The starting design was a 119-residue nanobody modelled against the UPF0235 protein BRD15_06970 from Halobacteriales.

Target: MATGDPEDALTESGNETLVKFDVTPGAAETRVPSGFNEWRNRFEARLSEPAQDGRANAELTDELSELFGTSVRLAQGRSSSKKTVAVSASFESVLDGLVNALDSN

Starting binder: EVQLVESGGGLVQAGGSLRLSCAASGFKIRYYRMGWYRQAPGKQRVVVASITFNGITDYANSVKGRFTISRDNAKNTVYLQMNSLKPEDTAVYYCARNSLNPSTGVISWGQGTQVTVSS

Here is the predicted structure of the unmutated complex.
């Protein structure tokens, strides 16, 4: 059974980098990113906001915008734990930022 | 299949030097905190050195100033330069990969390479 590396969760799309996430809303505390699932090739996020009324979605994009210092939008998965975000930054910048945040935690 | 294969161990006189290599396959070391551990006969396996994905190092007090961990991401290899070796450095040395999940710790170990320092 093959496992993936963090780069396998990322795709270049024009001037954006798409990132696959698996999110847990309603958690005790927010951690973005909180991990990387090597089997599913997704970064993980724990979000304190509930799933309802788009609150967890907004928290996810807000936390990632703060992390990267640029705009982040939700590209897929508005009603799913499996989400894709679009980050207005280069592939390498996004990849290094996510891995650095995990290594710092 | 994830593998870590250590090499470079052997018998060396006190005061000598060895360079250990850890060749990784099945994943890219670039993303992971990597480390060297050692286990002396009858003792627990303990950390010797670690290196973050972006090159920040940390060392056990017993080896500071004598050992240097490094990584070569292009060769997918981690090294441990061991200088001023002492008989108490005698142990099996293991390469390790830490999980990207902060609470999990080490998720891959090599088979180990023997280092024996004679007085």
């Amino acid at each position: 059974m093959a496992t993936g590396d963090p780069e396998d969760a990322l795709t270049e799309s024009g001037n954006e980098t798409l990132v696959k996430f698996d999110v847990t809303p309603g958690a005790a505390e927010t951690r973005v990113p909180s991990g990387f699932n090597e089997w599913r090739n997704r970064f993980e996020a724990r979000l304190s906001e509930p799933a309802q009324d788009g609150r967890a979605n907004a928290e996810l994009t807000d936390e990632l915008s703060e992390l990267f210092g640029t705009s982040v939008r939700l590209a897929q998965g508005r009603s799913s734990s499996k989400k894709t975000v679009a980050v207005s930054a280069s592939f390498e910048s996004v990849l290094d930022g996510l891995v650095n945040a995990l290594d710092s935690n | 299949e994830v593998q870590l294969v250590e090499s470079g161990g052997g018998l060396v006189q006190a005061g000598g030097s060895l360079r250990l290599s850890c060749a990784a396959s099945g994943f890219k070391i670039r993303y992971y905190r990597m480390g060297w551990y050692r286990q002396a006969p009858g003792k627990q396996r303990v950390v010797v050195a670690s290196i973050t994905f972006n090159g920040i190092t940390d060392y056990a007090n017993s080896v500071k100033g004598r050992f240097t961990i490094s990584r070569d991401n292009a060769k997918n290899t981690v090294y441990l330069q061991m200088n001023s070796l002492k008989p108490e450095d005698t142990a099996v040395y293991y390469c390790a990969r830490n999980s990207l999940n902060p609470s999990t710790g080490v998720i891959s170990w090599g088979q180990g390479t023997q280092v024996t320092v004679s007085s």

All structures and outcomes here are computed predictions, untested by experiment. Numbering is sequential along each chain, not an antibody scheme.

All three binding loops met an acidic surface. CDR1 lay against target D5, P6 and E7, while CDR2 met the helix around target V99 and the adjoining D103. In CDR3, binder L100 rested on target P6 and F36.

## Step 1: R30G

Binder R30, in CDR1, formed salt bridges with target E92 and D96. The binder carrying R30G underperformed the running best, still the starting design, in predicted binding. No reliable pose emerged; lost charge pairing or a floppier loop may have been responsible.

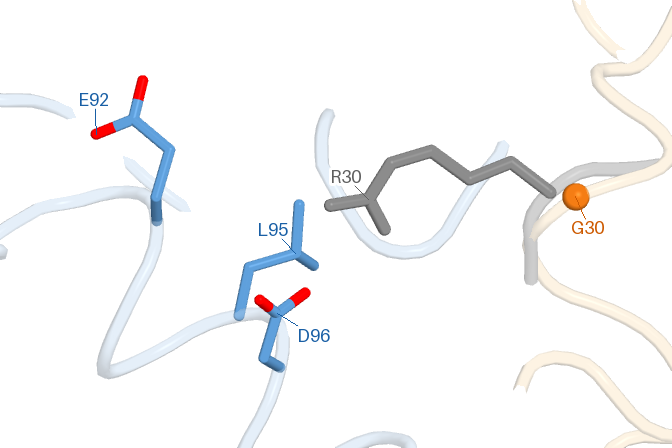
R30G near target E92, L95 and D96, with the old side chain gray, the new residue orange and the target blue. Throughout, dashed lines are the polar contacts of just the one model drawn; only those that persist from model to model count as bonds in the text.

## Step 2: R30N and F53L

Binder R30 changed together with CDR2's F53, which lay against target V99, N100 and D103. With R30N and F53L, affinity was expected to decrease. The pose was too uncertain to read, and neither substitution could be blamed alone.

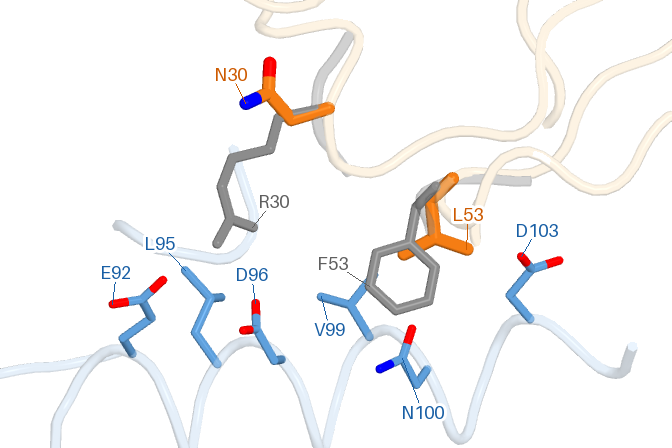
R30N and F53L near target E92, D96, V99 and D103.

## Step 3: L100F

Binder L100 made nonpolar contacts with target P6 and F36. It seemed that L100F left predicted affinity far lower. The binder could not be placed with confidence; perhaps the ring was too bulky for the site.

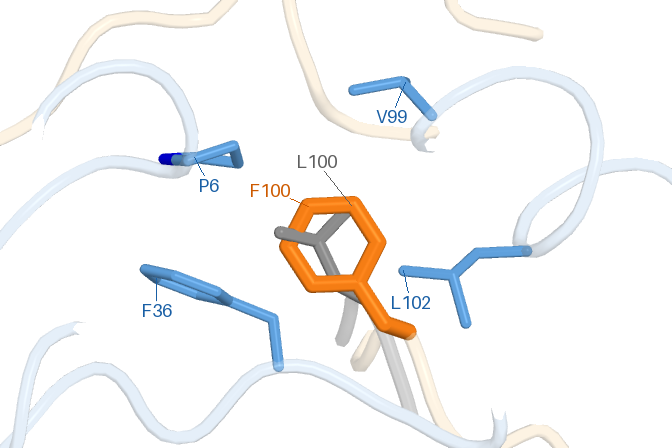
L100F near target P6, F36, V99 and L102.

## Step 4: F53V

Besides its side-chain contacts, binder F53 hydrogen-bonded through its backbone to target D103. In the presence of F53V, modelled binding appeared unaffected, and F53 stayed. Valine kept that bond and still touched target V99 and D103, suggesting that the ring was dispensable.

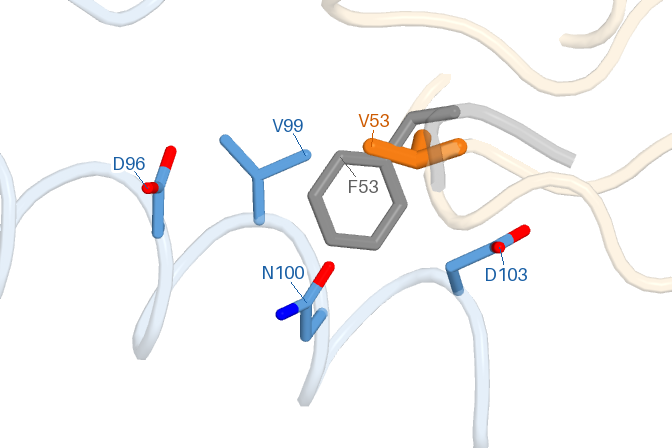
F53V near target D96, V99, N100 and D103.

## Step 5: F53R

Binder F53 presented an uncharged ring to target V99, N100 and D103. With F53R in place, the binder was predicted to bind far better and became the running best. Arginine kept contact with target V99, hydrogen-bonded to N100 and formed a salt bridge with D103, so its nonpolar stem and charged tip probably suited this mixed patch.

Elsewhere, binder Y31 reached target V99, and binder Y32 engaged target G4 and E38. Binder R30 lost target E92, while binder R33 and T52 released target D103.

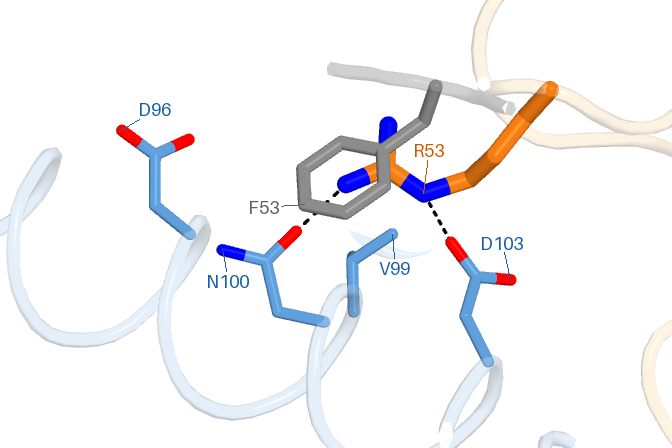
F53R near target D96, V99, N100 and D103.

## Step 6: V106I

Binder V106, in CDR3, had no lasting target contact. The predicted binding call for V106I was a loss. Isoleucine made no lasting contact either, but binder Y32 lost target G4, D5 and E38. Despite new salt bridges elsewhere, an indirect rearrangement may have been costly.

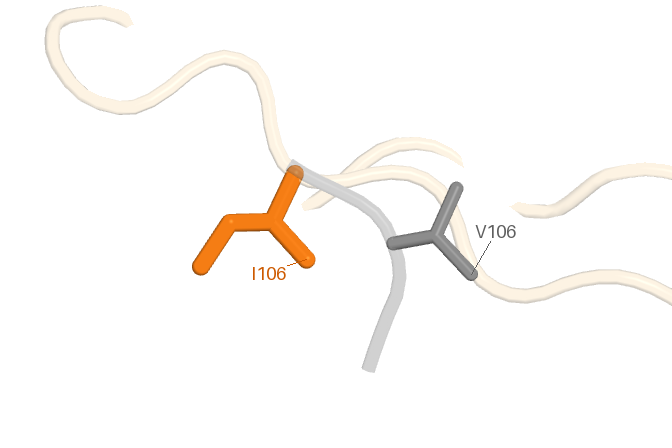
V106I, with no target residue close enough to draw.

## Step 7: I56S

Binder I56, in CDR2, also lacked a stable target partner. The binder carrying I56S roughly matched the running best in predicted binding and was not kept. Serine likewise stayed unengaged, which probably explains the tolerance.

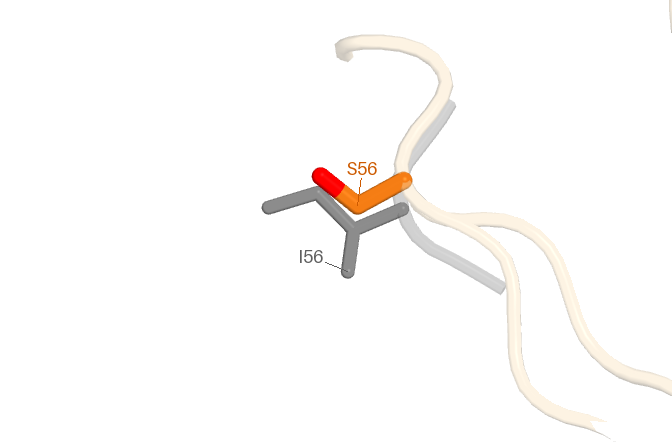
I56S, with no target residue close enough to draw.

## Step 8: G26L

Binder G26, in CDR1, only grazed target T3. With G26L, affinity was expected to stay put, and glycine remained. Leucine found no consistent partner, so its extra nonpolar surface apparently went unused.

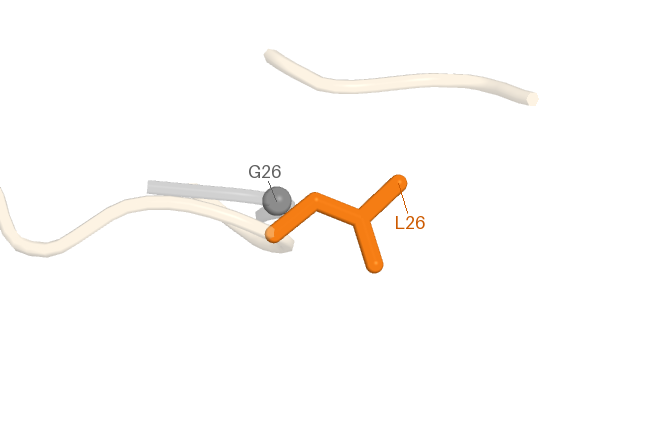
G26L, with no target residue close enough to draw.

## Step 9: I107V

Binder I107, in CDR3, leaned on target E38 and W39. It seemed that I107V left computed affinity lower. Valine lost both contacts, and binder Y32 disengaged as in step 6. Isoleucine's additional carbon probably supplied necessary reach.

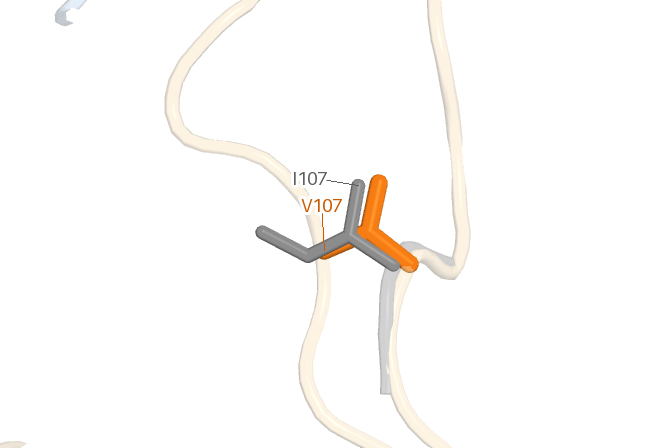
I107V, with the old binder laid onto the new pose and no target residue close enough to draw.

## Step 10: R53K

Binder R53 engaged target V99, N100 and D103. In the presence of R53K, predicted binding appeared unaffected, and arginine stayed. Lysine kept the target V99 contact and D103 salt bridge but lost the N100 hydrogen bond, suggesting that a long, positive side chain mattered more than that bond.

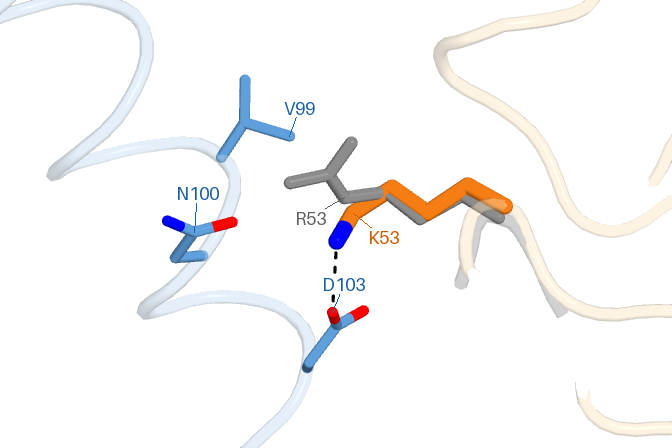
R53K near target V99, N100 and D103.

## Step 11: L100Y

Binder L100 now nestled among target P6, F36 and L102, its backbone hydrogen-bonded to E38. With L100Y in place, the binder was predicted to bind far worse. Tyrosine kept those contacts, although binder N101 lost its hydrogen bond to target E44. Taken with L100F, this suggested a site poorly shaped for aromatic rings.

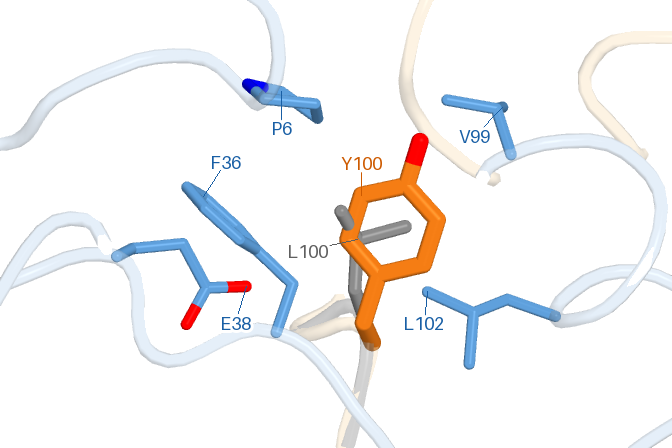
L100Y near target P6, F36, E38 and L102.

## Step 12: P102I

Binder P102, in CDR3, lightly brushed target S34. The predicted binding call for P102I was no change, so proline stayed. Isoleucine touched target N105, at the chain's end, apparently to little benefit.

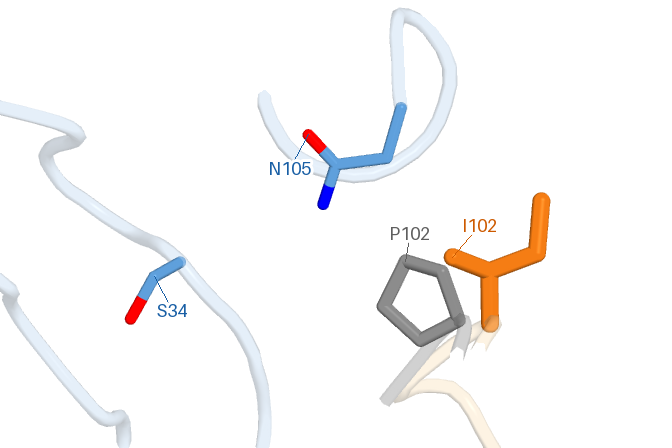
P102I near target S34 and N105.

## Step 13: F27I and K28N

In CDR1, binder F27 skimmed target D5, while binder K28 formed a salt bridge with target E7. The binder carrying F27I and K28N greatly underperformed the running best in predicted binding. Position 28 kept its backbone bond to target D5 but lost E7, and binder R53 traded its salt bridge with target D103 for one with D96. Losing the lysine's charge was a plausible cause, though neither substitution was tested alone.

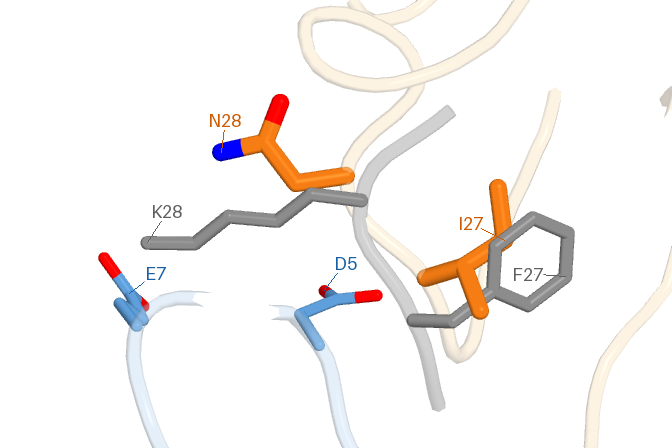
F27I and K28N near target D5 and E7.

## Step 14: Y32W and R53F

Binder Y32 hydrogen-bonded to target G4 and D5 and touched E38, while binder R53 paired with target D103. With Y32W and R53F, affinity was expected to decrease. Tryptophan lost target G4 but reached P6 and F36, and phenylalanine gave up the salt bridge. Reversing step 5 probably contributed; tryptophan's own effect remained unclear.

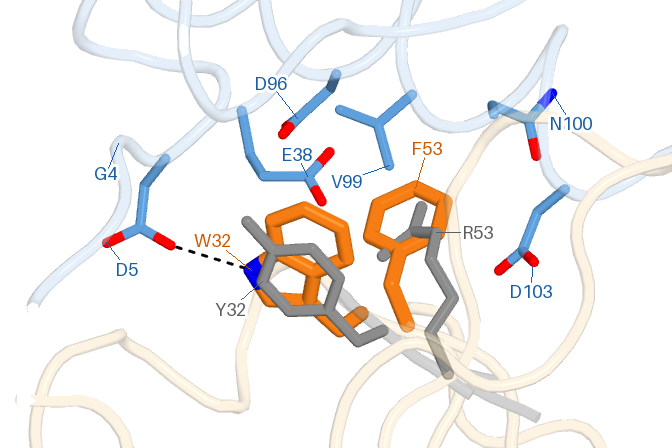
Y32W and R53F near target G4, D5, E38, V99 and D103.

## Step 15: R97F

Binder R97, at the base of CDR3, hydrogen-bonded to target T3. It seemed that R97F left predicted affinity far lower. Phenylalanine found no stable partner, and binder Y32 lost its bond to target D5. Removing a positive hydrogen-bond donor beside an acidic surface probably hurt.

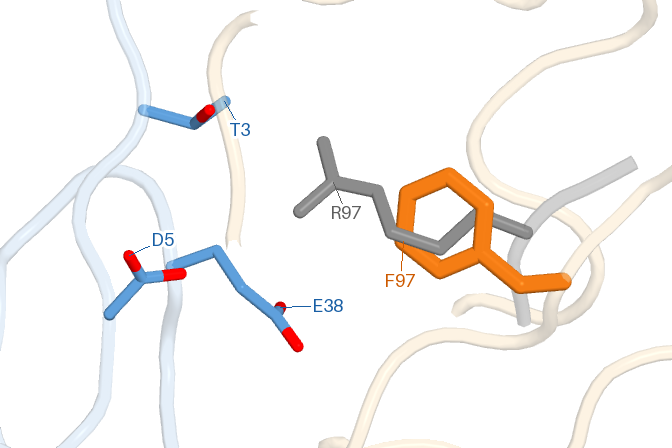
R97F near target T3, D5 and E38.

## Step 16: N54G and N101S

Binder N54, in CDR2, hydrogen-bonded to target D103. Binder N101, in CDR3, touched target G35 and bonded to E44 and the F36 backbone. In the presence of N54G and N101S, modelled binding appeared enhanced, and both joined F53R in the running best.

Serine kept both hydrogen bonds, glycine made no lasting contact, and binder framework residue V2 gained a backbone bond with target M1. Smaller residues may have eased the fit, but neither substitution could be credited alone.

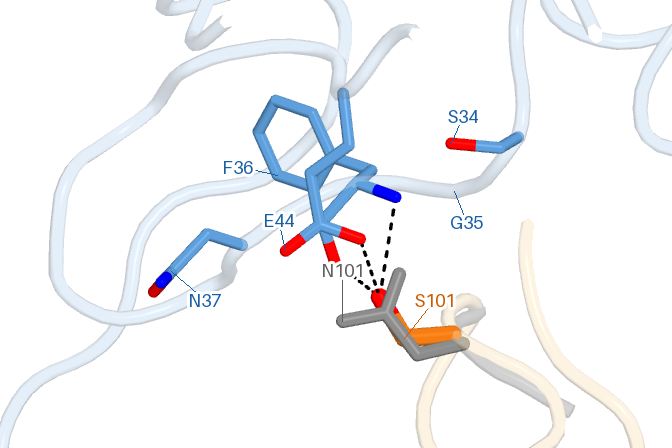
N101S near target G35, F36 and E44.

## Step 17: Y32T and S101Y

Binder Y32 engaged target G4, D5 and E38, while binder S101 bonded to target F36 and E44. With Y32T and S101Y in place, the binder was predicted to bind worse. Threonine lost its partners. The new tyrosine bonded backbone to backbone with target F36 and lay against N37, W39 and E44, but lacked the E44 hydrogen bond. Added packing apparently did not offset the losses.

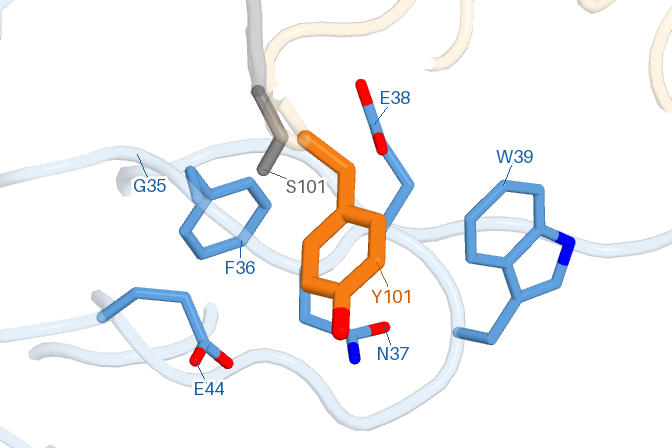
S101Y near target F36, N37, W39 and E44.

## Step 18: G54S and S99R

Binder G54 had no stable partner, and binder S99, in CDR3, hydrogen-bonded to target E38. The predicted binding call for G54S with S99R was a large loss. Position 54 stayed unengaged. Arginine formed a salt bridge with target E38 and touched W39, but the bonds to target M1 and E44 disappeared. Either crowding at position 99 or losing glycine's flexibility could have contributed.

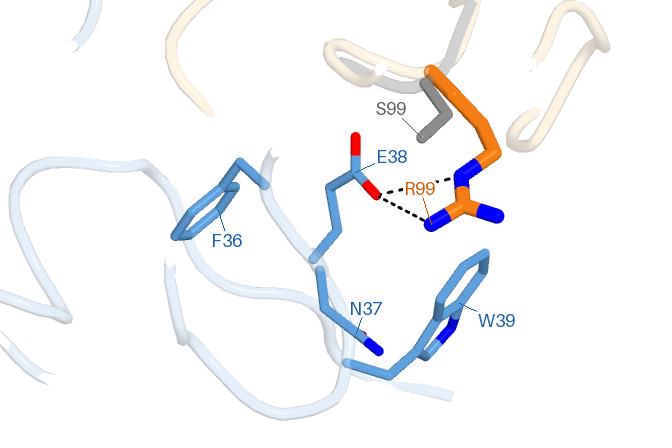
S99R near target F36, N37, E38 and W39.

## Step 19: F27R and R33Y

In CDR1, binder F27 grazed target D5, and binder R33 no longer had a steady partner. The binder carrying F27R and R33Y fell far short of the running best in predicted binding. The new arginine paired with target D5 and tyrosine stayed unengaged. Binder K28 lost its backbone bond to target D5 and its packing against E7, and the bond to target M1 vanished. The new salt bridge may have displaced better contacts, though R33Y could also have mattered.

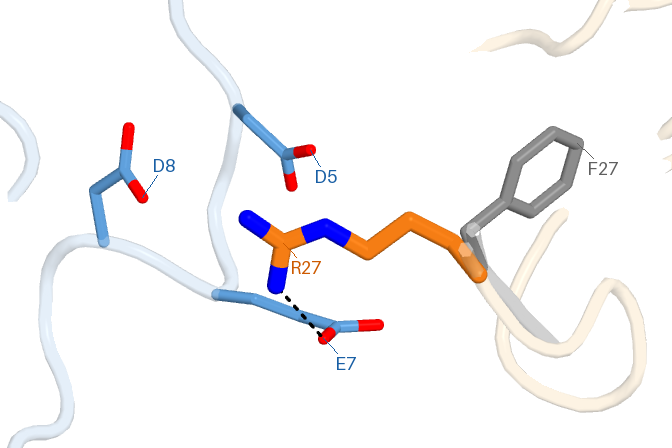
F27R near target D5, E7 and D8, with the old binder laid onto the new pose.

## What the predictions favored

The overall best design came from step 16. It carried F53R, N54G and N101S and was predicted to bind far better than the start, with a confidently modelled interface.

Final binder: EVQLVESGGGLVQAGGSLRLSCAASGFKIRYYRMGWYRQAPGKQRVVVASITRGGITDYANSVKGRFTISRDNAKNTVYLQMNSLKPEDTAVYYCARNSLSPSTGVISWGQGTQVTVSS

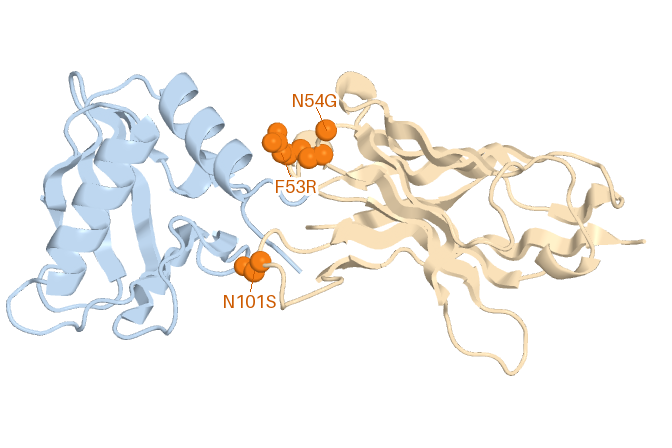
The final complex, with the target pale blue, the binder pale orange and side chains differing from the start as orange spheres.

Along the target's acidic N-terminal stretch, the predictions favored positive or hydrogen-bonding binder residues: K28, Y31, Y32 and R97, although Y31 was never varied. Against the helix bearing target V99 and N100, they favored arginine or lysine at binder position 53, even though the final model lacked the salt bridge to target D103.

In CDR3, they favored aliphatic side chains of matching size, L100 and I107, alongside small hydrogen-bonding residues, S99 and S101; evidence for the serines came only from paired substitutions. They disfavored aromatic rings at binder positions 97 and 100, shortening I107, enlarging V106 and, in the starting design, removing R30. Positive charge was no general remedy on this acidic target: the designs adding arginine at binder position 27 or 99 gained salt bridges, lost established hydrogen bonds and were predicted to bind far worse.